Shaping an antibody against ribosomal RNA large subunit methyltransferase I

An arginine sits in a surface loop of this target, just after a phenylalanine and an aspartate, with a histidine-rich strand nearby. The protein is ribosomal RNA large subunit methyltransferase I from Bacteroidota, possibly just one domain of it. Every structure and binding effect described here comes from prediction rather than measurement.

The target: MAYSSIILKKGKQEPLLRKHPWIFSGAIHHHEGEVNVGDIVAVYSFDRQLMGYGLFEEGSLAVKMISFETSPDEEDF

The starting antibody Fv: VH: QVQLQESGPGLVAPSQSLSITCTVSGFPLTKYEVNWVRQPPGKGLEWLGMILTIRFINYNSALKSRLSISKDNSKSQVFLKMNSLHTDDTARYYCARMQIQGLLYWGQGTTVTVSS VL: DIVLTQSPASLSASVGETVTITCRASGNIYKNLAWYQQKQGKSPQLLVYYADELADGVPSRFSGSGSGTQYSLKINSLQPDDFGSYYCQHSRNLPRTFGGGTKLEIK

In silico complex, binder last:
Amino acid sequence: MAYSSIILKKGKQEPLLRKHPWIFSGAIHHHEGEVNVGDIVAVYSFDRQLMGYGLFEEGSLAVKMISFETSPDEEDF
Amino acid sequence: QVQLQESGPGLVAPSQSLSITCTVSGFPLTKYEVNWVRQPPGKGLEWLGMILTIRFINYNSALKSRLSISKDNSKSQVFLKMNSLHTDDTARYYCARMQIQGLLYWGQGTTVTVSS
Amino acid sequence: DIVLTQSPASLSASVGETVTITCRASGNIYKNLAWYQQKQGKSPQLLVYYADELADGVPSRFSGSGSGTQYSLKINSLQPDDFGSYYCQHSRNLPRTFGGGTKLEIK
Repeated sequence: MAYSSIILKKGKQEPLLRKHPWIFSGAIHHHEGEVNVGDIVAVYSFDRQLMGYGLFEEGSLAVKMISFETSPDEEDF
Repeated sequence: QVQLQESGPGLVAPSQSLSITCTVSGFPLTKYEVNWVRQPPGKGLEWLGMILTIRFINYNSALKSRLSISKDNSKSQVFLKMNSLHTDDTARYYCARMQIQGLLYWGQGTTVTVSS
Repeated sequence: DIVLTQSPASLSASVGETVTITCRASGNIYKNLAWYQQKQGKSPQLLVYYADELADGVPSRFSGSGSGTQYSLKINSLQPDDFGSYYCQHSRNLPRTFGGGTKLEIK
């Protein structure tokens, strides 16, 4: 199984380190894979550290984190 | 200091299985993707697969029926297994860590020769 | 799967010359392309990521460019240390694939 991925701009991982659950669209550097509204995506820092998984949404609040764990369980969603 | 080191069997007979261990240090395996790449003598690089989590693994499409990648986060080890070896599987096998948008950190590789 | 086609397969050049190596993708990879250098008997080393960004410590005489399906690596003022093999690789999706490589030899 493989998720599509979001890679953040340098330094934009800082709010996630404090468990802040939202990622603004302007914090995103690029995507890997096709990303659609409603998809679960893997979220990476610029240096490719896995930060967790989020739900891709439309608009300026582009991703809502749903897990800060490295292997989300179906029960967590 | 990020480091990766491959350890493999050297010589293996055809039809047997290959097992290679990648031992890593300087980063947590729970947070970083590790990839496997091989290079037959005198030939180009061939991507074999990657592992991020036990639920996020992908393989080279042509080889996936013979490949298995796993890891042990507590031992900082990633494992590559390939079944049903052919002489064409003779190569230098590398593990490498994904960083940014590419494989920044590479092990020195381990040579595996498949011969009778 | 996305196939990467590198050209030329081999290239001879003199110290001080400028060379360009190309990588064509079978589908749009949206700048998700890396370039690697491999010297004889050594592990590959990342040169360029995201099509045009230099990895740390890479001399500025290396530059990447391109978008869509067409990408290039340019090496200005070749130095003796630049001879070896060069590979492109995409990371747009899985599986990731390498180009066939380009051998750069001293003329």

Antibody residues carry a VH or VL label and are numbered sequentially along each chain; unlabelled residues are the target's. VH meets the loop from F46 to L50, which holds that arginine, R48, while VL faces H29 to E34. Each trial mutates the current lead, initially the starting antibody, and is compared with it.

Q: VH L52 rests against Y44 and L50, while VL R92 bonds to the G33 backbone and pairs with E34. Is predicted binding worse or better with VH L52→F and VL R92→A?

A: Far worse, and no reliable complex emerges. Phenylalanine may crowd the leucine's hydrophobic spot, but the mutations cannot be separated.

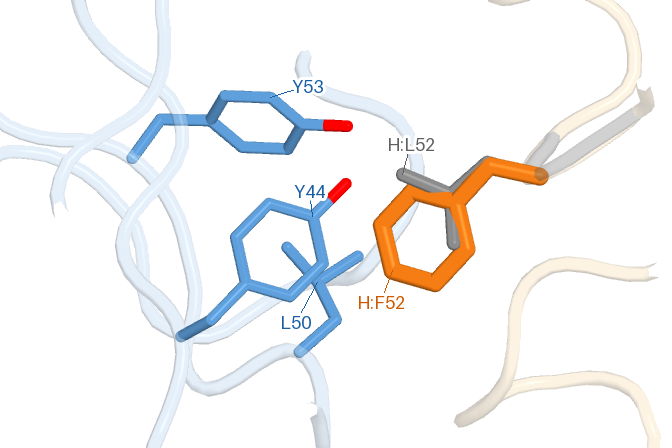
VH L52→F near Y44, L50 and Y53, overlaid on the earlier pose, with the old side chain gray, the new one orange and target residues blue. Throughout, dashed lines are the polar contacts of just the one model drawn; the description keeps to bonds found in a majority of the models.

Q: VH I57 grazes M1, and VH Q99, in CDR-H3, lies against D47. What do VH I57→K and VH Q99→Y do to recognition?

A: Predicted recognition improves, making this the current lead. The lysine still only grazes M1, but the tyrosine covers both F46 and D47, and VH Y32 and VH R97 gain hydrogen bonds to D47. A ring bracing the loop is a plausible explanation, though neither mutation is tested alone.

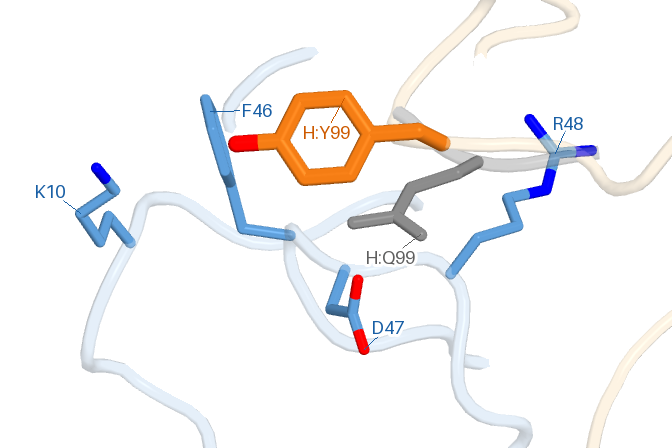
VH Q99→Y with K10, F46, D47 and R48.

Q: VH Y32, in CDR-H1, hydrogen-bonds to D47 and lies along D47, R48 and Q49. How does VH Y32→R look for binding?

A: Poor; predicted binding deteriorates sharply. The arginine forms a salt bridge with D47 and hydrogen-bonds along the loop, but VH R97 loses its own salt bridge and hydrogen bond to D47. The two arginines probably compete for one aspartate.

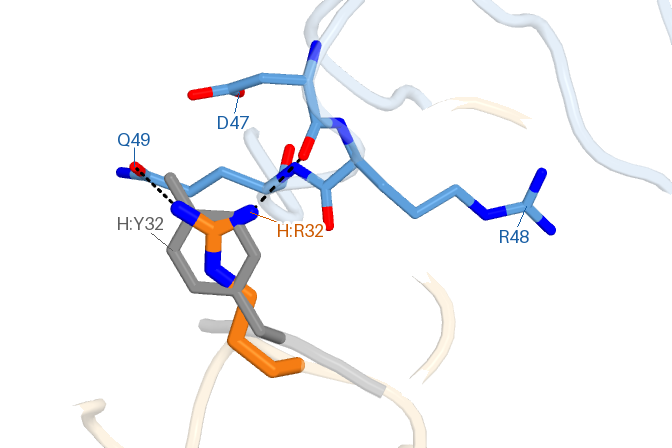
VH Y32→R with D47, R48 and Q49.

Q: VH F56 touches A2 and Y3, and VL Y50 leans on H29 and H30. VH I100 contacts both histidines, I7 and F46, with backbone bonds to F46 and R48. Is binding worse or better with VH F56→L, VH I100→T and VL Y50→L?

A: Far worse in the prediction, which finds no dependable placement. All three side chains shrink, so lost packing could be responsible.

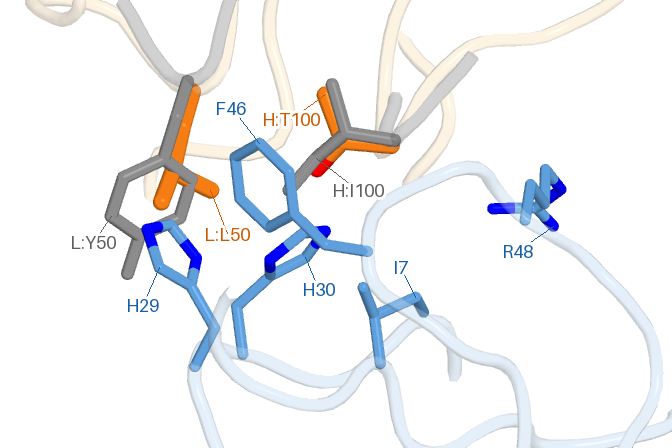
VH I100→T and VL Y50→L with I7, H29, H30, F46 and R48.

Q: With VH F56 against A2 and Y3, and VL Y50 against H29 and H30, how do VH F56→W and VL Y50→P affect recognition?

A: Predicted recognition suffers badly, leaving no trustworthy pose. Proline removes the aromatic face and constrains the CDR-L2 backbone, though the bulkier tryptophan may contribute too.

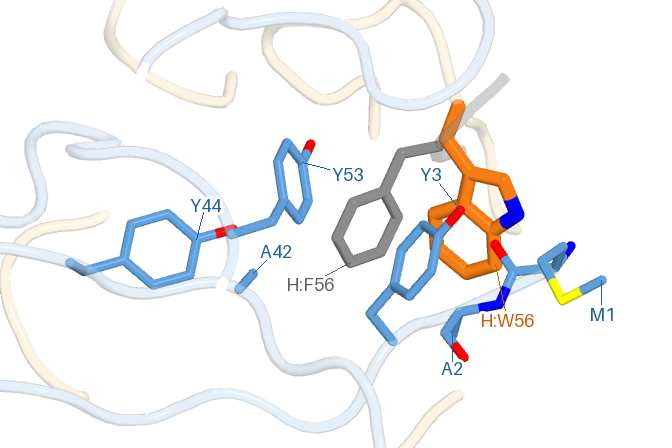
VH F56→W overlaid on the earlier pose, near A2, Y3, Y44 and Y53.

Q: VH Y99 covers F46 and D47. How does VH Y99→F look?

A: Unremarkable, with predicted binding about unchanged, so the tyrosine stays. Phenylalanine covers the same residues, suggesting that the hydroxyl adds little to the ring.

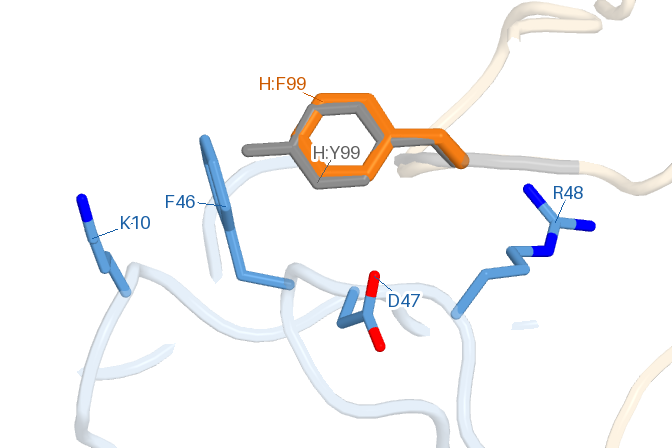
VH Y99→F with K10, F46, D47 and R48.

Q: VL N32, in CDR-L1, only skims H30, H31 and E32. Is binding worse or better with VL N32→L?

A: Neither; the prediction hardly moves, and the asparagine stays. Leucine settles against H30, but VH Y99 and VL Y49 lose contact with F46, and VH R97 loses its D47 salt bridge. Gains and losses may cancel.

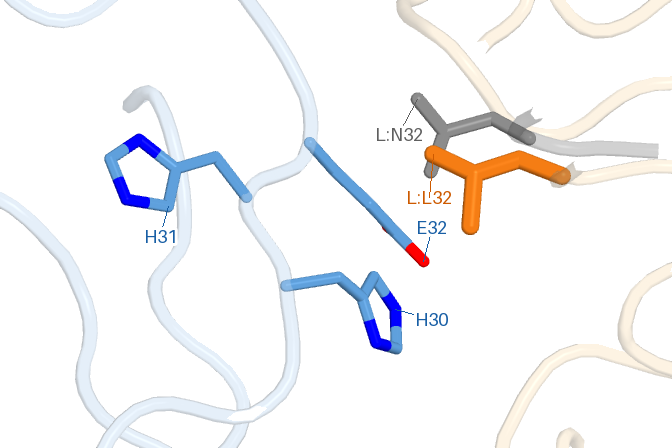
VL N32→L with H30, H31 and E32.

Q: VH E33 pairs with R48, VL Y50 rests on H29 and H30, and VL R92 holds G33 and E34. What do VH E33→M, VL Y50→F and VL R92→Y do to recognition?

A: Predicted recognition suffers greatly, and the antibody cannot be placed with confidence. Both salt-bridging side chains and a hydroxyl go at once, so the cause is unresolved.

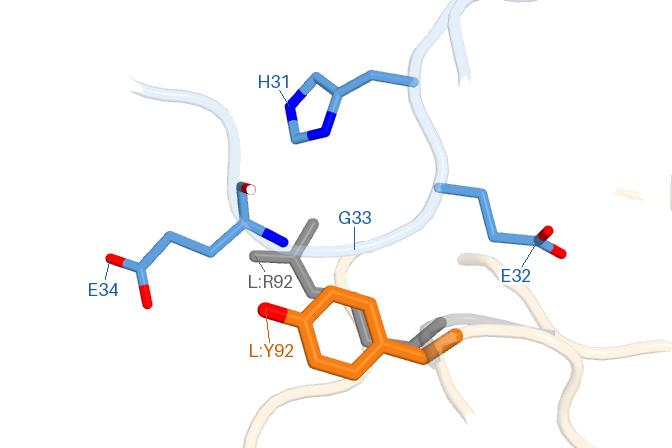
VL R92→Y with H31, E32, G33 and E34.

Q: VH L52 sits against Y44 and L50, and VH Y99 against F46 and D47. How do VH L52→I and VH Y99→E look?

A: Poor; predicted binding deteriorates steeply. Isoleucine keeps the leucine's partners, but glutamate hardly reaches the loop, the antibody shifts, and VH Y32 and VH R97 lose hydrogen bonds to D47. An acid beside D47 may be repelled, although the isoleucine could share the blame.

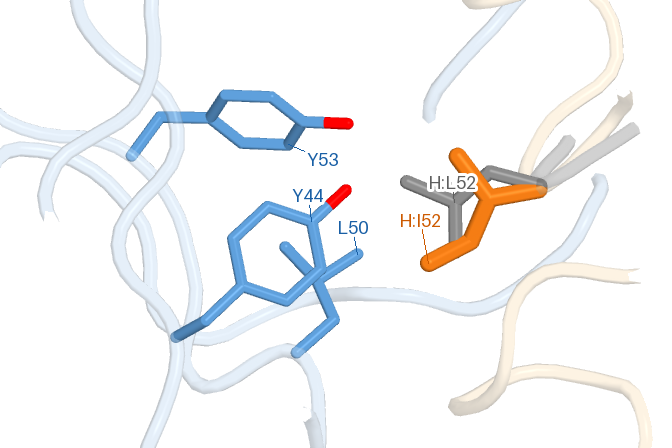
VH L52→I with Y44, L50 and Y53.

Q: VL E53, in CDR-L2, hydrogen-bonds to H29. Is binding worse or better with VL E53→L?

A: Worse, as modelled. Leucine cannot make that bond and only brushes H29, while VH I100 loses contact with H29 and H30. The glutamate probably helps position this edge of the site.

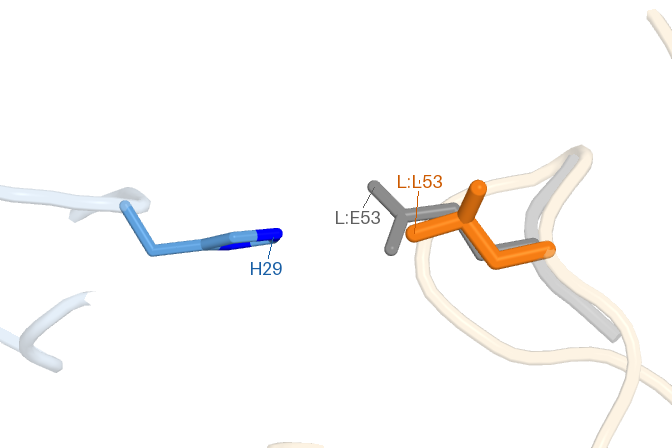
VL E53→L with H29.

Q: VL R92, in CDR-L3, touches G33, bonds to it backbone to backbone, and forms a salt bridge with E34. How does VL R92→E affect recognition?

A: Predicted recognition improves, and this becomes the current lead. The backbone bond survives, while the E34 bridge goes, as does the one between VH E33 and R48. New hydrogen bonds join VH Y32 to Q49, VH Q101 to E32 and VL N32 to the H31 backbone. Charge alone would argue against an acid here, so the benefit may come from the surrounding contacts resettling.

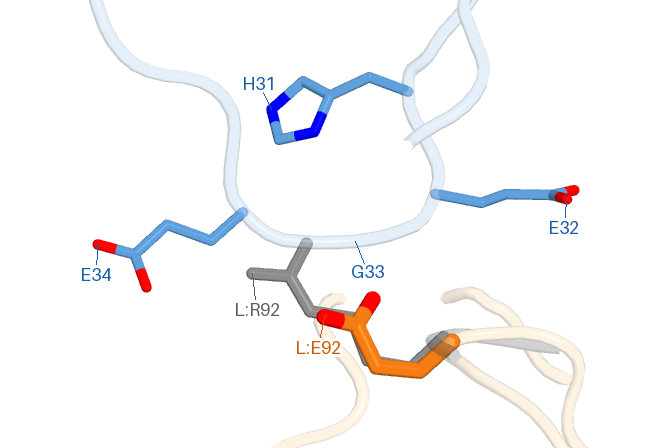
VL R92→E with H31, E32, G33 and E34.

Q: VH L52 meets Y44 and L50, VH F56 now touches only A2, and VL L94 has no lasting contact. How do VH L52→I, VH F56→D and VL L94→Y look?

A: Poor; predicted binding deteriorates. The aspartate hydrogen-bonds to M1, Y3 and Y53, the tyrosine reaches A2, and VH E33 regains R48. However, the isoleucine loses Y44, and VH Y32 loses D47 and its bond to Q49. Gains around the target's N-terminus apparently do not make up for a looser hold on the loop.

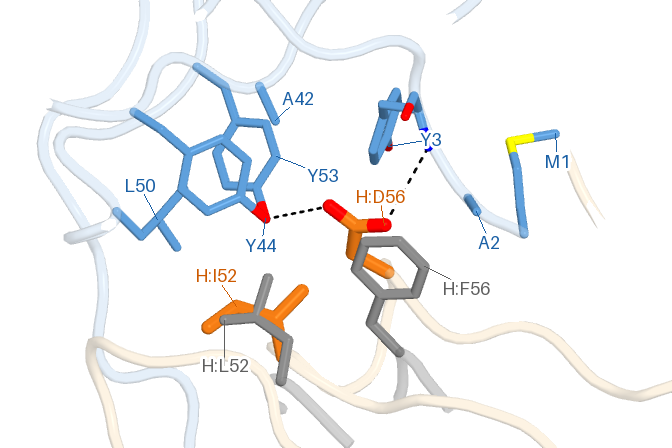
VH F56→D and VH L52→I with M1, A2, Y3, Y44, L50 and Y53.

Q: VH I54 makes no consistent contact, VH F56 touches A2, and VL S91 hydrogen-bonds to E32. Is binding worse or better with VH I54→F, VH F56→W and VL S91→N?

A: Worse, by prediction. The phenylalanine finds no partner, while tryptophan spreads over M1, A2, Y3 and A42. Asparagine gives up the E32 bond, and VH Y32 loses its bond to Q49. These polar losses may outweigh the added packing.

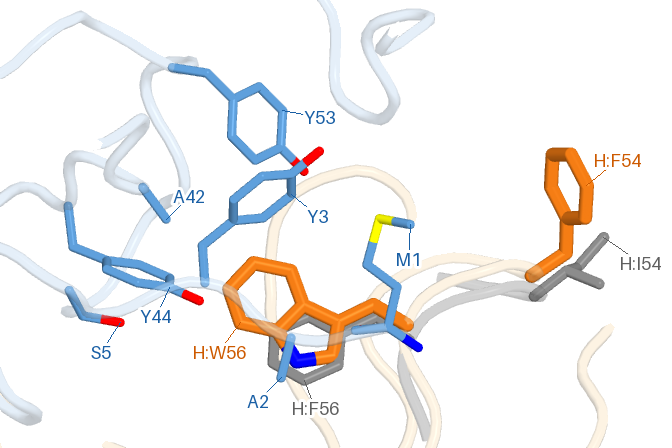
VH F56→W and VH I54→F with M1, A2, Y3 and A42.

Q: VH Y32 hydrogen-bonds to D47 and Q49, VL Y50 rests on H29 and H30, and VL E92 bonds to the G33 backbone. What do VH Y32→M, VL Y50→F and VL E92→Q do to recognition?

A: Predicted recognition suffers severely, with no credible docking. Losing the VH tyrosine's ring and hydroxyl is one possible cause, but the VL mutations cannot be excluded.

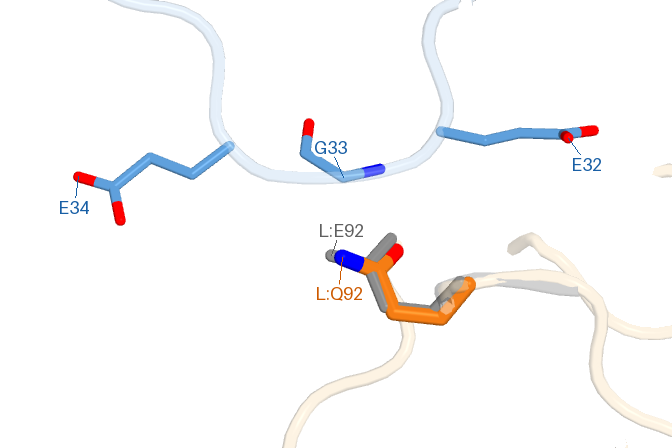
VL E92→Q overlaid on the earlier pose, near E32, G33 and E34.

Q: VH L52 contacts Y44 and L50, while VH I100 touches F46 and bonds through its backbone to F46 and R48. How do VH L52→I and VH I100→S look?

A: Poor; predicted binding falls a long way. Both new residues keep those contacts, though VH Q101 loses hydrogen bonds to H30 and E32. The contacts do little to explain so large a drop.

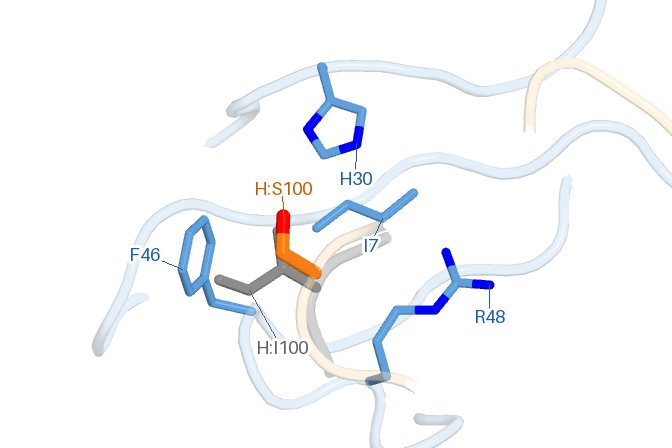
VH I100→S with I7, H30, F46 and R48.

Q: VH F56 touches A2, VH N58 has no stable partner, and VH I100 holds F46 and R48. Is binding worse or better with VH F56→D, VH N58→G and VH I100→S?

A: Better, as predicted, giving a new current lead. Serine keeps the backbone bonds, aspartate only grazes A2, and glycine makes no steady contact. VH Q101 loses H30 and VH Y32 loses its Q49 bond, so the contacts do not explain the gain. The aspartate and serine each fared badly alongside VH L52→I, which casts suspicion on that isoleucine without isolating it.

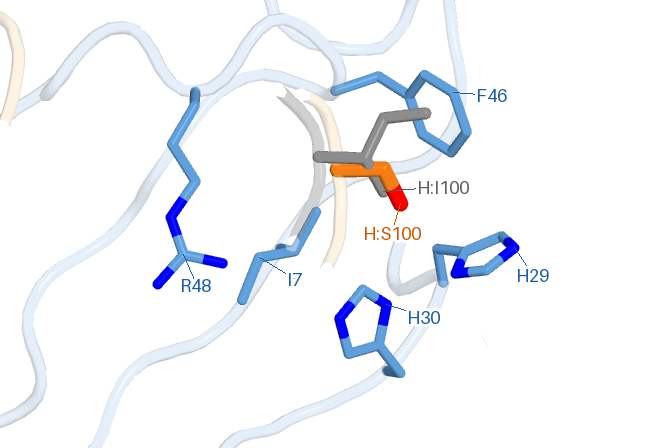
VH I100→S with I7, H29, H30, F46 and R48.

Q: VL R96, in CDR-L3, forms a salt bridge with E32 but also lies near the like-charged R48. How does VL R96→N affect recognition?

A: Predicted recognition suffers heavily, and no convincing complex forms. Asparagine is shorter and neutral, so the E32 bridge probably matters more than any repulsion from R48.

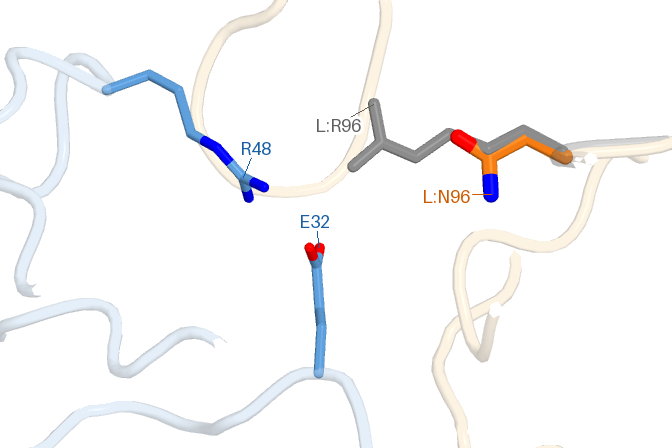
VL R96→N overlaid on the earlier pose, near E32 and R48.

The best design overall carries VH F56→D, VH I57→K, VH N58→G, VH Q99→Y, VH I100→S and VL R92→E. It is predicted to bind far better than the start, with a confidently modelled interface.

Its sequence: VH: QVQLQESGPGLVAPSQSLSITCTVSGFPLTKYEVNWVRQPPGKGLEWLGMILTIRDKGYNSALKSRLSISKDNSKSQVFLKMNSLHTDDTARYYCARMYSQGLLYWGQGTTVTVSS VL: DIVLTQSPASLSASVGETVTITCRASGNIYKNLAWYQQKQGKSPQLLVYYADELADGVPSRFSGSGSGTQYSLKINSLQPDDFGSYYCQHSENLPRTFGGGTKLEIK

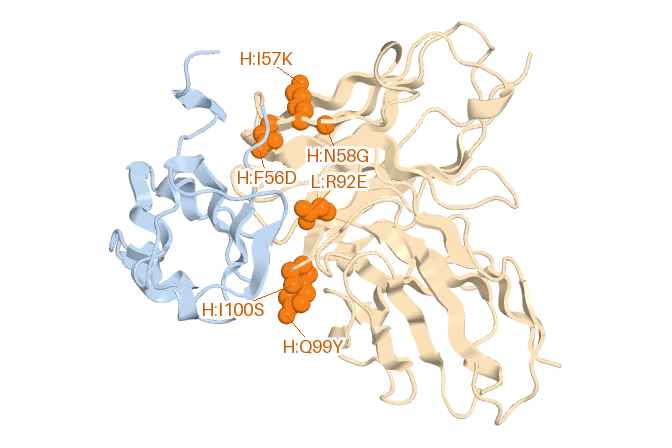
The final complex, with the target pale blue, the antibody pale orange and the mutated side chains as orange spheres.

On the loop from F46 to L50, the predictions favor tyrosine at VH 32, VH R97 paired with D47, and an aromatic ring at VH 99, either tyrosine or phenylalanine. VH 100 supplies backbone bonds and can be as small as serine in the right company. Leucine is the safest choice at VH 52, against Y44 and L50, since every variant replacing it loses ground, though always with other mutations.

Along H29 to E34, they favor arginine at VL 96 for E32, glutamate at VL 53 for H29, and glutamate over arginine at VL 92, where the backbone holds G33. VL Y50 against the histidines and VL S91 beside E32 look worth keeping, although neither is changed alone. The predictions argue against a second arginine competing for D47, probably against an acid at VH 99, and against trading bonds to these two stretches for extra contact at the target's N-terminus.